Editing a nanobody against nucleoid-associated protein GX894_07260

The site on GX894_07260, a nucleoid-associated protein from Bacillota, posed an awkward chemical problem. Its helices and loops were crowded with aspartate and glutamate, alongside a methionine, a leucine and a glycine-rich turn. Carboxylates are costly to take out of water, so a binder had to cover the nonpolar surface without leaving those charges stranded.

Target sequence: MQKALQQLGKMQARMEKVQEELAEKTVTATAGGGAVTVEISGTLEVKKVTLDPETLEDREMLEDLLQAAFNEAIRKAQELSAQEMAKVAGDLKIPGLPGGLF

Starting nanobody: QVQLVESGGGLVQAGGSLRLSCAASGSIERFKSMGWYRQAPGKQRELVAAIFHKGKTYYADSVKGRFTLSRDNAKNTVYLQMNSLKPEDTAVYYCNVPPRRPYWGQGTQVTVSS

Predicted structure:
């Protein structure tokens, strides 16, 4: 009981640290070679959107570029989060629990 | 009504090349941009390349450096040169001009085998 509670506390502290680190880490996705740029955190907070002014002349194309940029940004952020979570699972050695928690 | 006819697709080995053509049946000179899109089975249609009125081109990161878009306004035709093709480029390819949604053509199938 007491050792299990200590391990849960360490796991919670590690997870909280990862979440803090992910909130500070960002990835950048572009669509159209920089026509639209999206910066997004590992916790999926959009930090910045930048547009090439030429894209403003065609709203329908800009909408497609935005969709592509946001989808790519989300994919990259999810990949970053998965990579950071895999590091936490590999660093935590819980007796009787191969490969980390659960 | 403007009709768009895609052509140039086919089966190609990985590492090969294809050139797609998009011919419009009406005037395309009034459109401010043109683009190529692709859709693989079970996936959303995605923008692959675009060219704006002033000639600036944009490419998806997955195809940058391998695909080249050009436009011939006199022939009302847009081309997509696809080099160094990969199996993940397999899709139906569509071209589009604004207003795009009523003007999706039939597309042209590109299949890249390993």
């Amino acid at each position: 009981m007491q050792k299990a509670l200590q391990q849960l506390g360490k796991m919670q502290a590690r997870m909280e640290k990862v979440q803090e680190e992910l909130a500070e880490k960002t990835v950048t996705a572009t669509a159209g070679g920089g026509a639209v740029t999206v910066e997004i955190s590992g916790t999926l907070e959009v930090k910045k959107v930048t547009l090439d002014p030429e894209t403003l002349e065609d709203r329908e194309m800009l909408e497609d570029l935005l969709q592509a940029a946001f989808n790519e940004a989300i994919r990259k952020a999810q990949e970053l989060s998965a990579q950071e979570m895999a590091k936490v699972a590999g660093d935590l050695k819980i007796p009787g629990l191969p490969g980390g928690l659960f | 009504q403007v009709q768009l006819v895609e052509s140039g697709g086919g089966l190609v080995q990985a590492g090969g090349s294809l050139r797609l053509s998009c011919a419009a049946s009406g005037s395309i000179e009034r459109f401010k941009s043109m683009g190529w899109y692709r859709q693989a089975p079970g996936k959303q249609r995605e923008l692959v390349a675009a060219i704006f009125h002033k000639g600036k081109t944009y490419y998806a990161d997955s195809v940058k450096g391998r695909f080249t878009l050009s436009r011939d306004n006199a022939k009302n035709t847009v081309y997509l040169q696809m080099n160094s093709l990969k199996p993940e480029d397999t899709a139906v390819y569509y071209c589009n001009v604004p207003p795009r949604r009523p003007y999706w053509g039939q597309g042209t199938q590109v299949t890249v085998s390993s």

All structures and outcomes were computed, not measured, with each change in binding reflecting how a structure prediction model scored the variant's interface. Residues are numbered sequentially along each chain, not by an antibody scheme. Each round edited the reference, the best nanobody up to that point, and was compared with it.

At the start, the nanobody's CDR1 lay against target E57 and D58, CDR2 stretched from the glycine turn to target M61, and CDR3 reached target E60. In the framework, Y37 hydrogen-bonded to target D64, and L47 rested on target M61 and L65.

Round 1. G55A, Y58S and R100P were made together. G55 had no steady partner, Y58 leaned on target G32, and R100 touched target E60 and made a backbone hydrogen bond to it. The variant was inferior by the score, and the model could not place it confidently. Proline lacks an amide hydrogen and serine covers little surface, so either could have contributed.

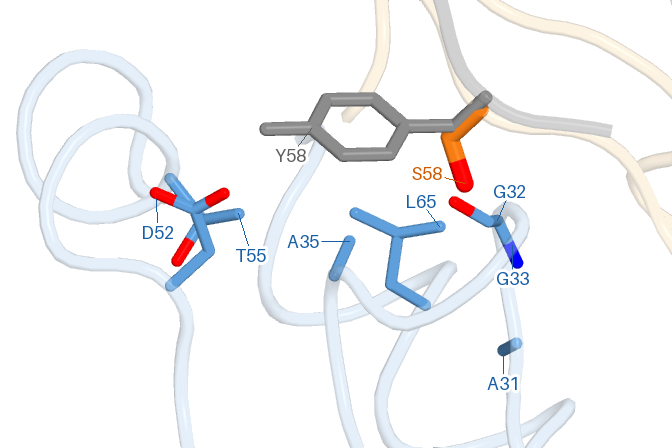
Y58S overlaid on the earlier pose near target G32, A35 and T55, with the old side chain gray, the new one orange and target residues blue. Throughout, dashed lines are the polar contacts of just the one model drawn; only those that persist from model to model count as bonds in the text.

Round 2. F52P replaced a CDR2 ring that touched target E54, T55, E57, M61 and L65. The edit was predicted to be deleterious. No reliable binding mode emerged, probably because proline could not reach as far across this patch and also constrained the backbone.

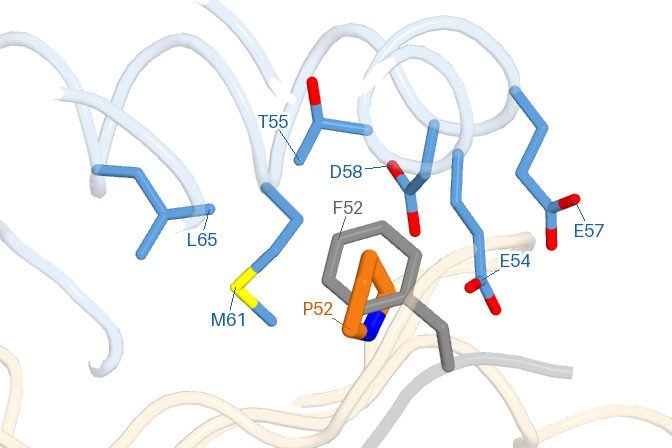
F52P overlaid on the earlier pose, with target E54, T55, E57, M61 and L65.

Round 3. S33L, T57S and R100D spanned all three CDRs. S33 hydrogen-bonded to target D58 and touched target M61, T57 grazed target G32, and R100 met target E60. This was a poorer predicted binder, with no trustworthy placement. Plausibly, leucine removed a useful hydroxyl while aspartate brought negative charge to an acidic surface.

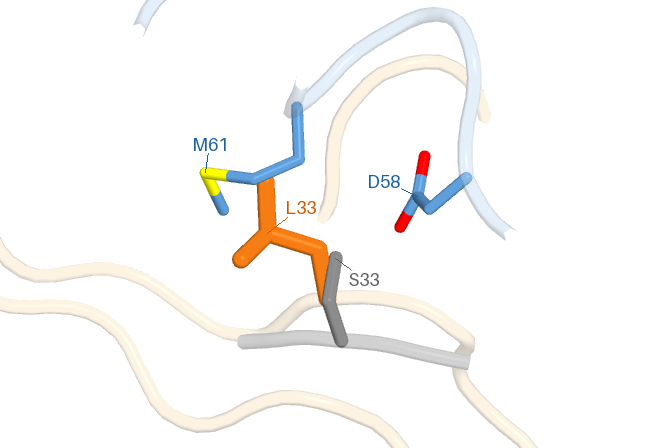
S33L overlaid on the earlier pose beside target D58 and M61.

Round 4. G35F put a ring on a CDR1 glycine that only brushed target M61. The result was a predicted loss, and the geometry of the complex became uncertain. There may have been too little room for a large side chain.

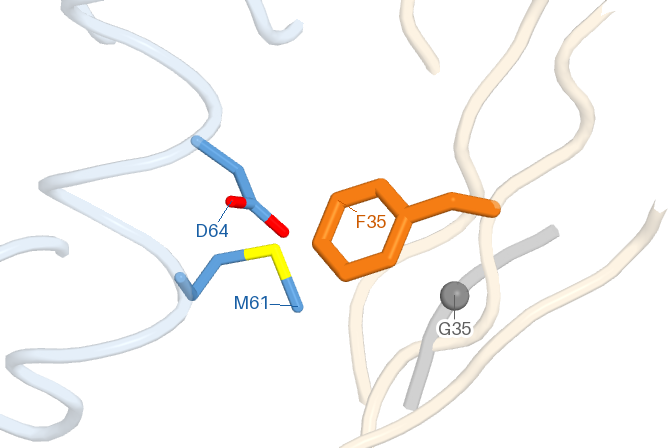
G35F with target M61 and D64.

Round 5. S33T, Y58D and R100Y changed residues whose partners included target D58, G32 and E60, respectively. The variant was expected to be a weaker binder and could not be positioned reliably. Adding an acid while removing an arginine probably made the charge match poorer, though no edit was isolated.

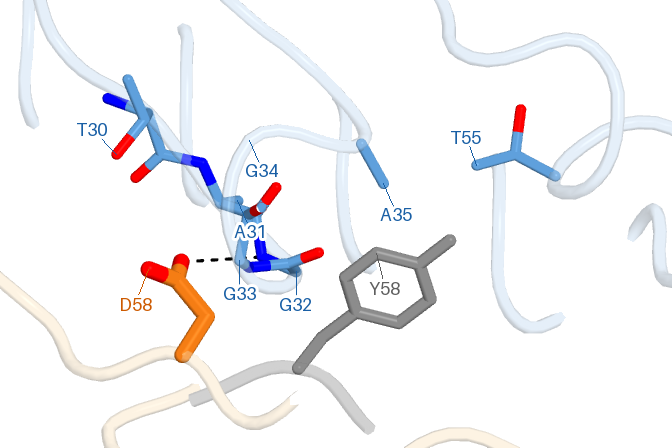
Y58D beside target G32, G33, A35 and T55.

Round 6. Y58M exchanged the tyrosine on target G32 for a flexible, nonpolar chain. It was predicted to be neutral, and the reference stayed. Methionine lay against target A35 and T55. Elsewhere, binder R100 gained a salt bridge to target E60 and binder K54 left target E54, so the gains and losses may have cancelled.

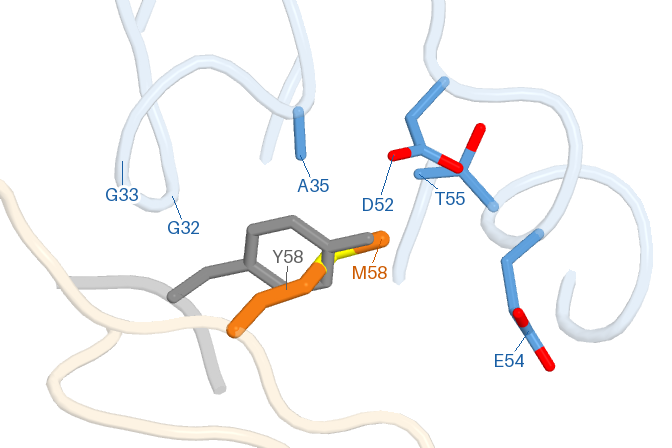
Y58M with target G32, A35 and T55.

Round 7. Y58L replaced the same tyrosine on target G32 with a branched aliphatic residue. This was a predicted gain and became the reference. Leucine settled on target A35, while framework Q44 hydrogen-bonded to target Q67 and framework D61 to the backbone of target G33. Binder K54 again left target E54. Since methionine had also reached target A35, the benefit may have come from how the framework was seated.

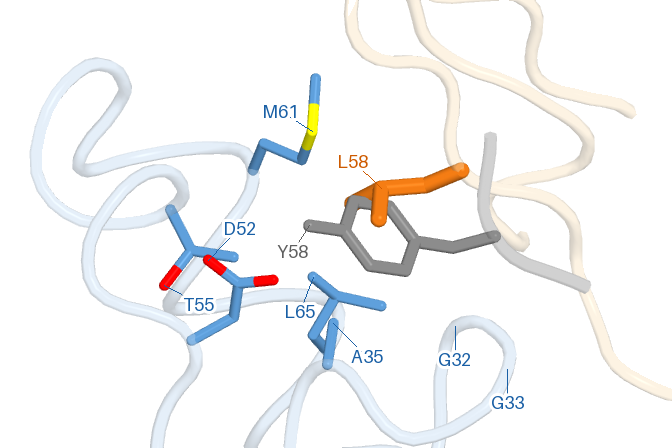
Y58L with target G32, G33 and A35.

Round 8. P98R, R100K and R101K reworked CDR3. P98 rested on target D58, R100 formed a salt bridge with that residue and a backbone hydrogen bond to target E60, and R101 paired with target E63 and D64. The variant was far inferior by the score and had no dependable pose. Added positive charge was evidently not enough, perhaps because loop shape or arginine's geometry mattered.

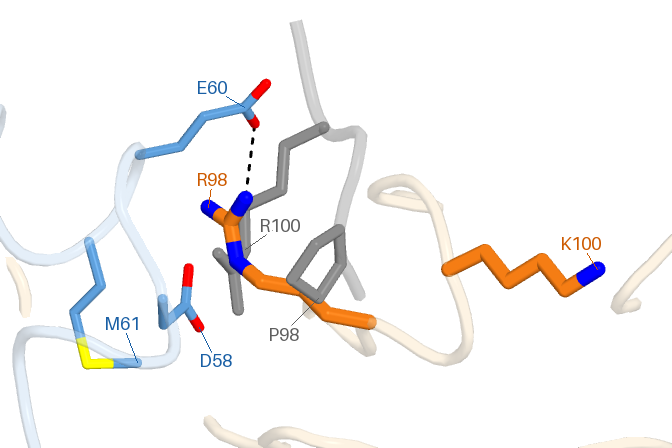
P98R and R100K with target D58, E60 and M61.

Round 9. The edits were M34L, P99R and R101S. M34 and P99 only skimmed target M61 and E60, respectively, whereas R101 made salt bridges with target E63 and D64. A large predicted loss followed, with no clear binding mode. Losing those bridges was one possible cause, and loosening CDR3 by removing a proline was another.

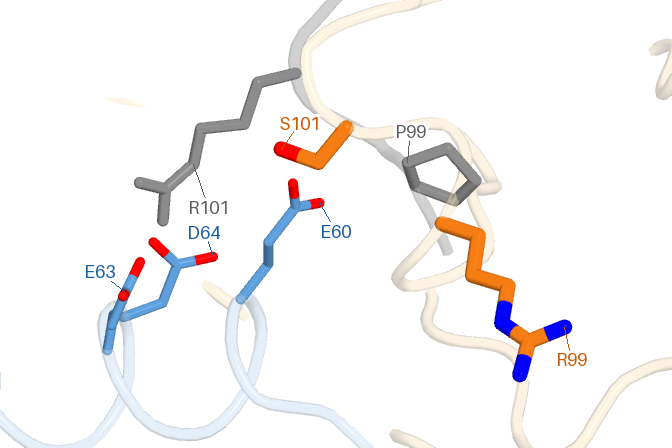
R101S and P99R overlaid on the earlier pose near target E60, E63 and D64.

Round 10. S33Y, F52Y and R100K altered the serine bonded to target D58, the ring on target E54, T55 and M61, and the arginine engaging target D58 and E60. The set was predicted to be strongly deleterious, and the contacts could not be read with confidence. Tyrosine may have crowded the serine's small site, but the other edits could equally have contributed.

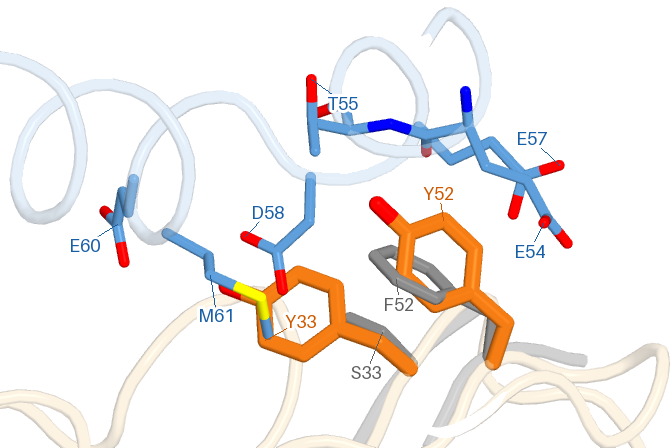
F52Y and S33Y overlaid on the earlier pose, with target E54, T55, D58 and M61.

Round 11. A50Y, F52I and L58E all fell in CDR2. A50 touched target M61, F52 covered target E54, T55 and M61, and L58 sat on target A35. The variant was expected to be a much weaker binder and found no convincing placement. Extra bulk against the methionine and a carboxylate at a nonpolar contact were both plausible liabilities.

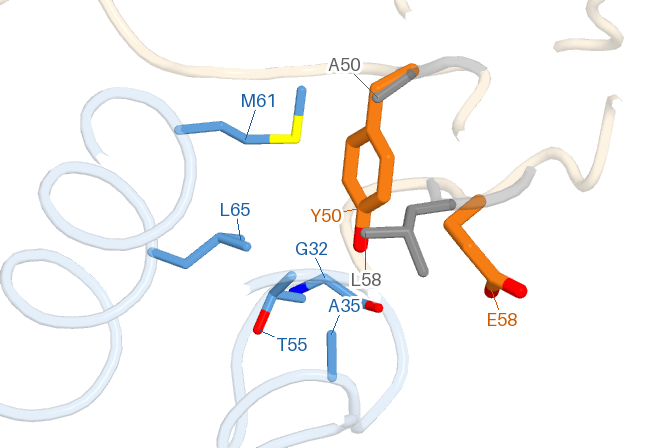
A50Y and L58E overlaid on the earlier pose near target A35, M61 and L65.

Round 12. F52L alone replaced the ring lying on target E54, T55 and M61. It was superior by the score and was carried forward with L58. Leucine kept target E54 and M61, while binder H53 took over from binder K32 against target E57 and added a backbone hydrogen bond to it. The smaller hydrophobe probably let the neighbouring loop settle closer.

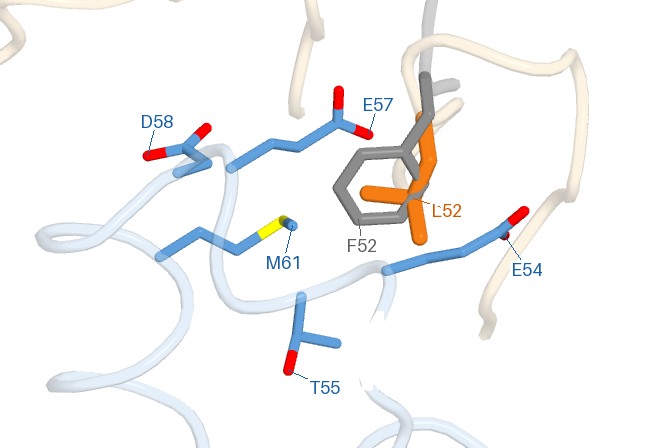
F52L with target E54, E57 and M61.

Round 13. K56T, L58Y and P98H came next. K56 formed a salt bridge with target D52 and touched target E54, L58 lay on target G32 and A35, and P98 met target D58. This was a far poorer predicted binder, with an uncertain pose. The loss of lysine's charge was a reasonable suspect, although this round could not separate the edits.

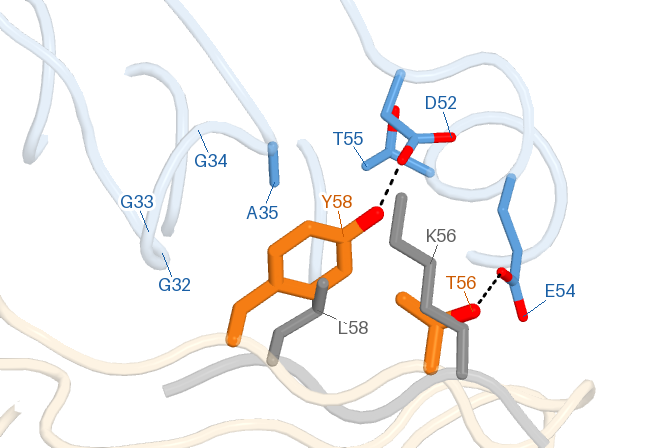
L58Y and K56T with target G32, A35, D52 and E54.

Round 14. L58Y and P98H were combined with P102R. L58 again started on target G32 and A35, and P98 on target D58, while P102 in CDR3 had no steady partner. The combination was predicted to be beneficial and became the reference. R102 formed salt bridges with target E60 and D64, and H98 hydrogen-bonded to target D58 and touched target E60. The restored Y58 now covered target A35, D52, T55 and M61, with a hydrogen bond to that aspartate. Binder K32 gained contact with target D58, while binder L47 and A50 left target M61 and binder H53 lost its bond to target E57. The new partners for the carboxylates seemingly outweighed these losses.

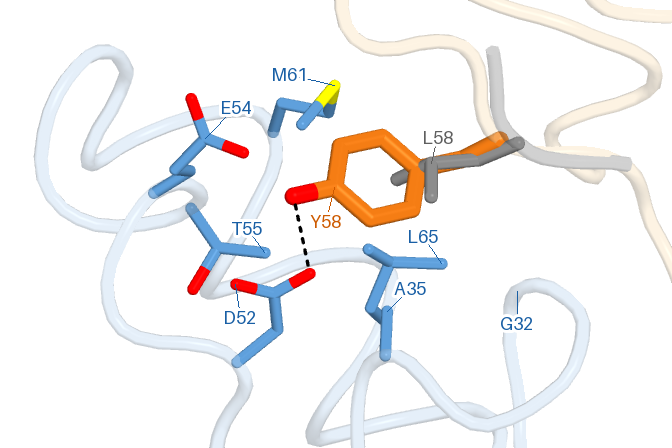
L58Y with target A35, D52, T55 and M61.

Round 15. R102G removed the side chain bridging target E60 and D64. The predicted loss was large. Glycine made no lasting contact, binder K56 left target E54, and binder D61 lost its bond to target G33. Binder R100 picked up a salt bridge to target D64 and binder Y58 touched target G32, but these did not compensate. This single edit pointed to R102 as an anchor, most likely through its salt bridges.

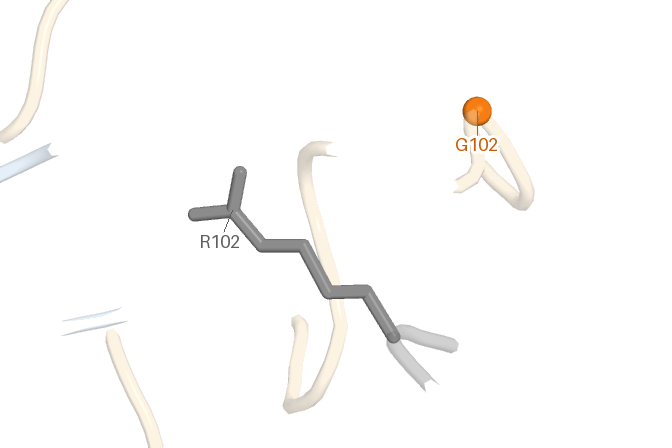
R102G with the earlier binder overlaid on the new pose and no target residues drawn.

Round 16. K56E, Y58P and Y59I changed CDR2. K56 paired with target D52 and touched target E54, Y58 covered target A35, D52, T55 and M61, and Y59 shared a backbone hydrogen bond with target G33. The variant was markedly inferior by the score. E56 sat close to the like charges of target D52 and E54, and P58 touched only target G32 and M61. I59 bonded to the backbone of target G32 and G33, binder H53 and K54 gained backbone bonds to target E57, and binder L47 regained target M61. Repulsion and the missing tyrosine probably cost more than these contacts returned.

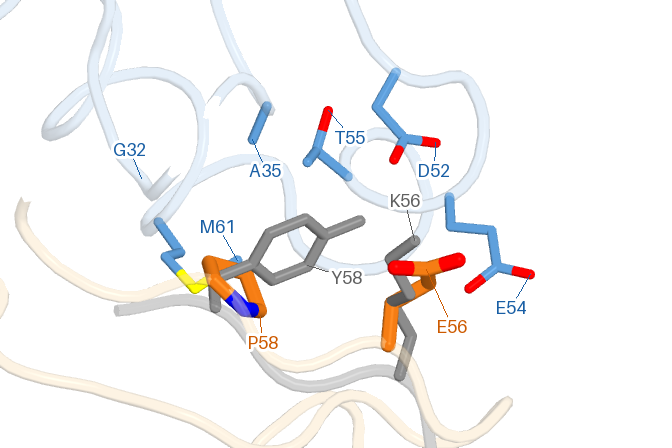
Y58P and K56E with target G32, D52, E54 and M61.

Round 17. K56R, Y59F and R102Y changed the lysine at target D52 and E54, the tyrosine whose backbone bonded to target G33, and the arginine at target E60 and D64. The variant was expected to be a far weaker binder, and its placement was unresolved. The first two edits were conservative, so losing R102 was the likeliest cause, consistent with round 15.

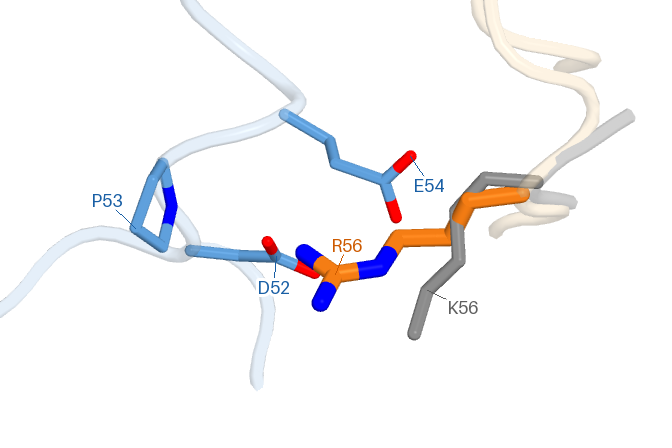
K56R overlaid on the earlier pose beside target D52, P53 and E54.

The best design was the reference from round 14: QVQLVESGGGLVQAGGSLRLSCAASGSIERFKSMGWYRQAPGKQRELVAAILHKGKTYYADSVKGRFTLSRDNAKNTVYLQMNSLKPEDTAVYYCNVHPRRRYWGQGTQVTVSS

It differed from the start by F52L, P98H and P102R, position 58 having returned to tyrosine. It was a far better predicted binder than the starting nanobody, although confidence in its modelled interface was only moderate.

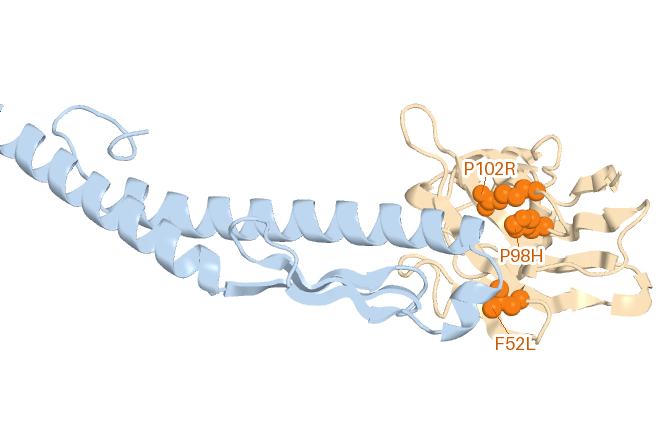
The final complex, with the target pale blue, the binder pale orange and the side chains changed by F52L, P98H and P102R as orange spheres.

Overall, the predictions favored well-placed partners for the target's acids around a modest nonpolar contact. The clearest preferences were arginine at binder position 102, facing target E60 and D64, and leucine at binder position 52, against target M61. At binder position 58, leucine was superior by the score in the starting background, while the best design used tyrosine to span target A35, D52 and M61. With less direct support, the predictions also favored binder K56 opposite target D52, and hydrogen-bonding side chains, binder S33 and H98, around target D58. Framework Y37, Q44 and D61 and the backbone of binder Y59 completed the polar contacts, with framework L47 on target L65. In the binder, the predictions argued against proline at 52, a bulky ring at 35 and removal of R102. From combined edits only, they also disfavored larger residues at 33 and new acids at 56, 58 or 100.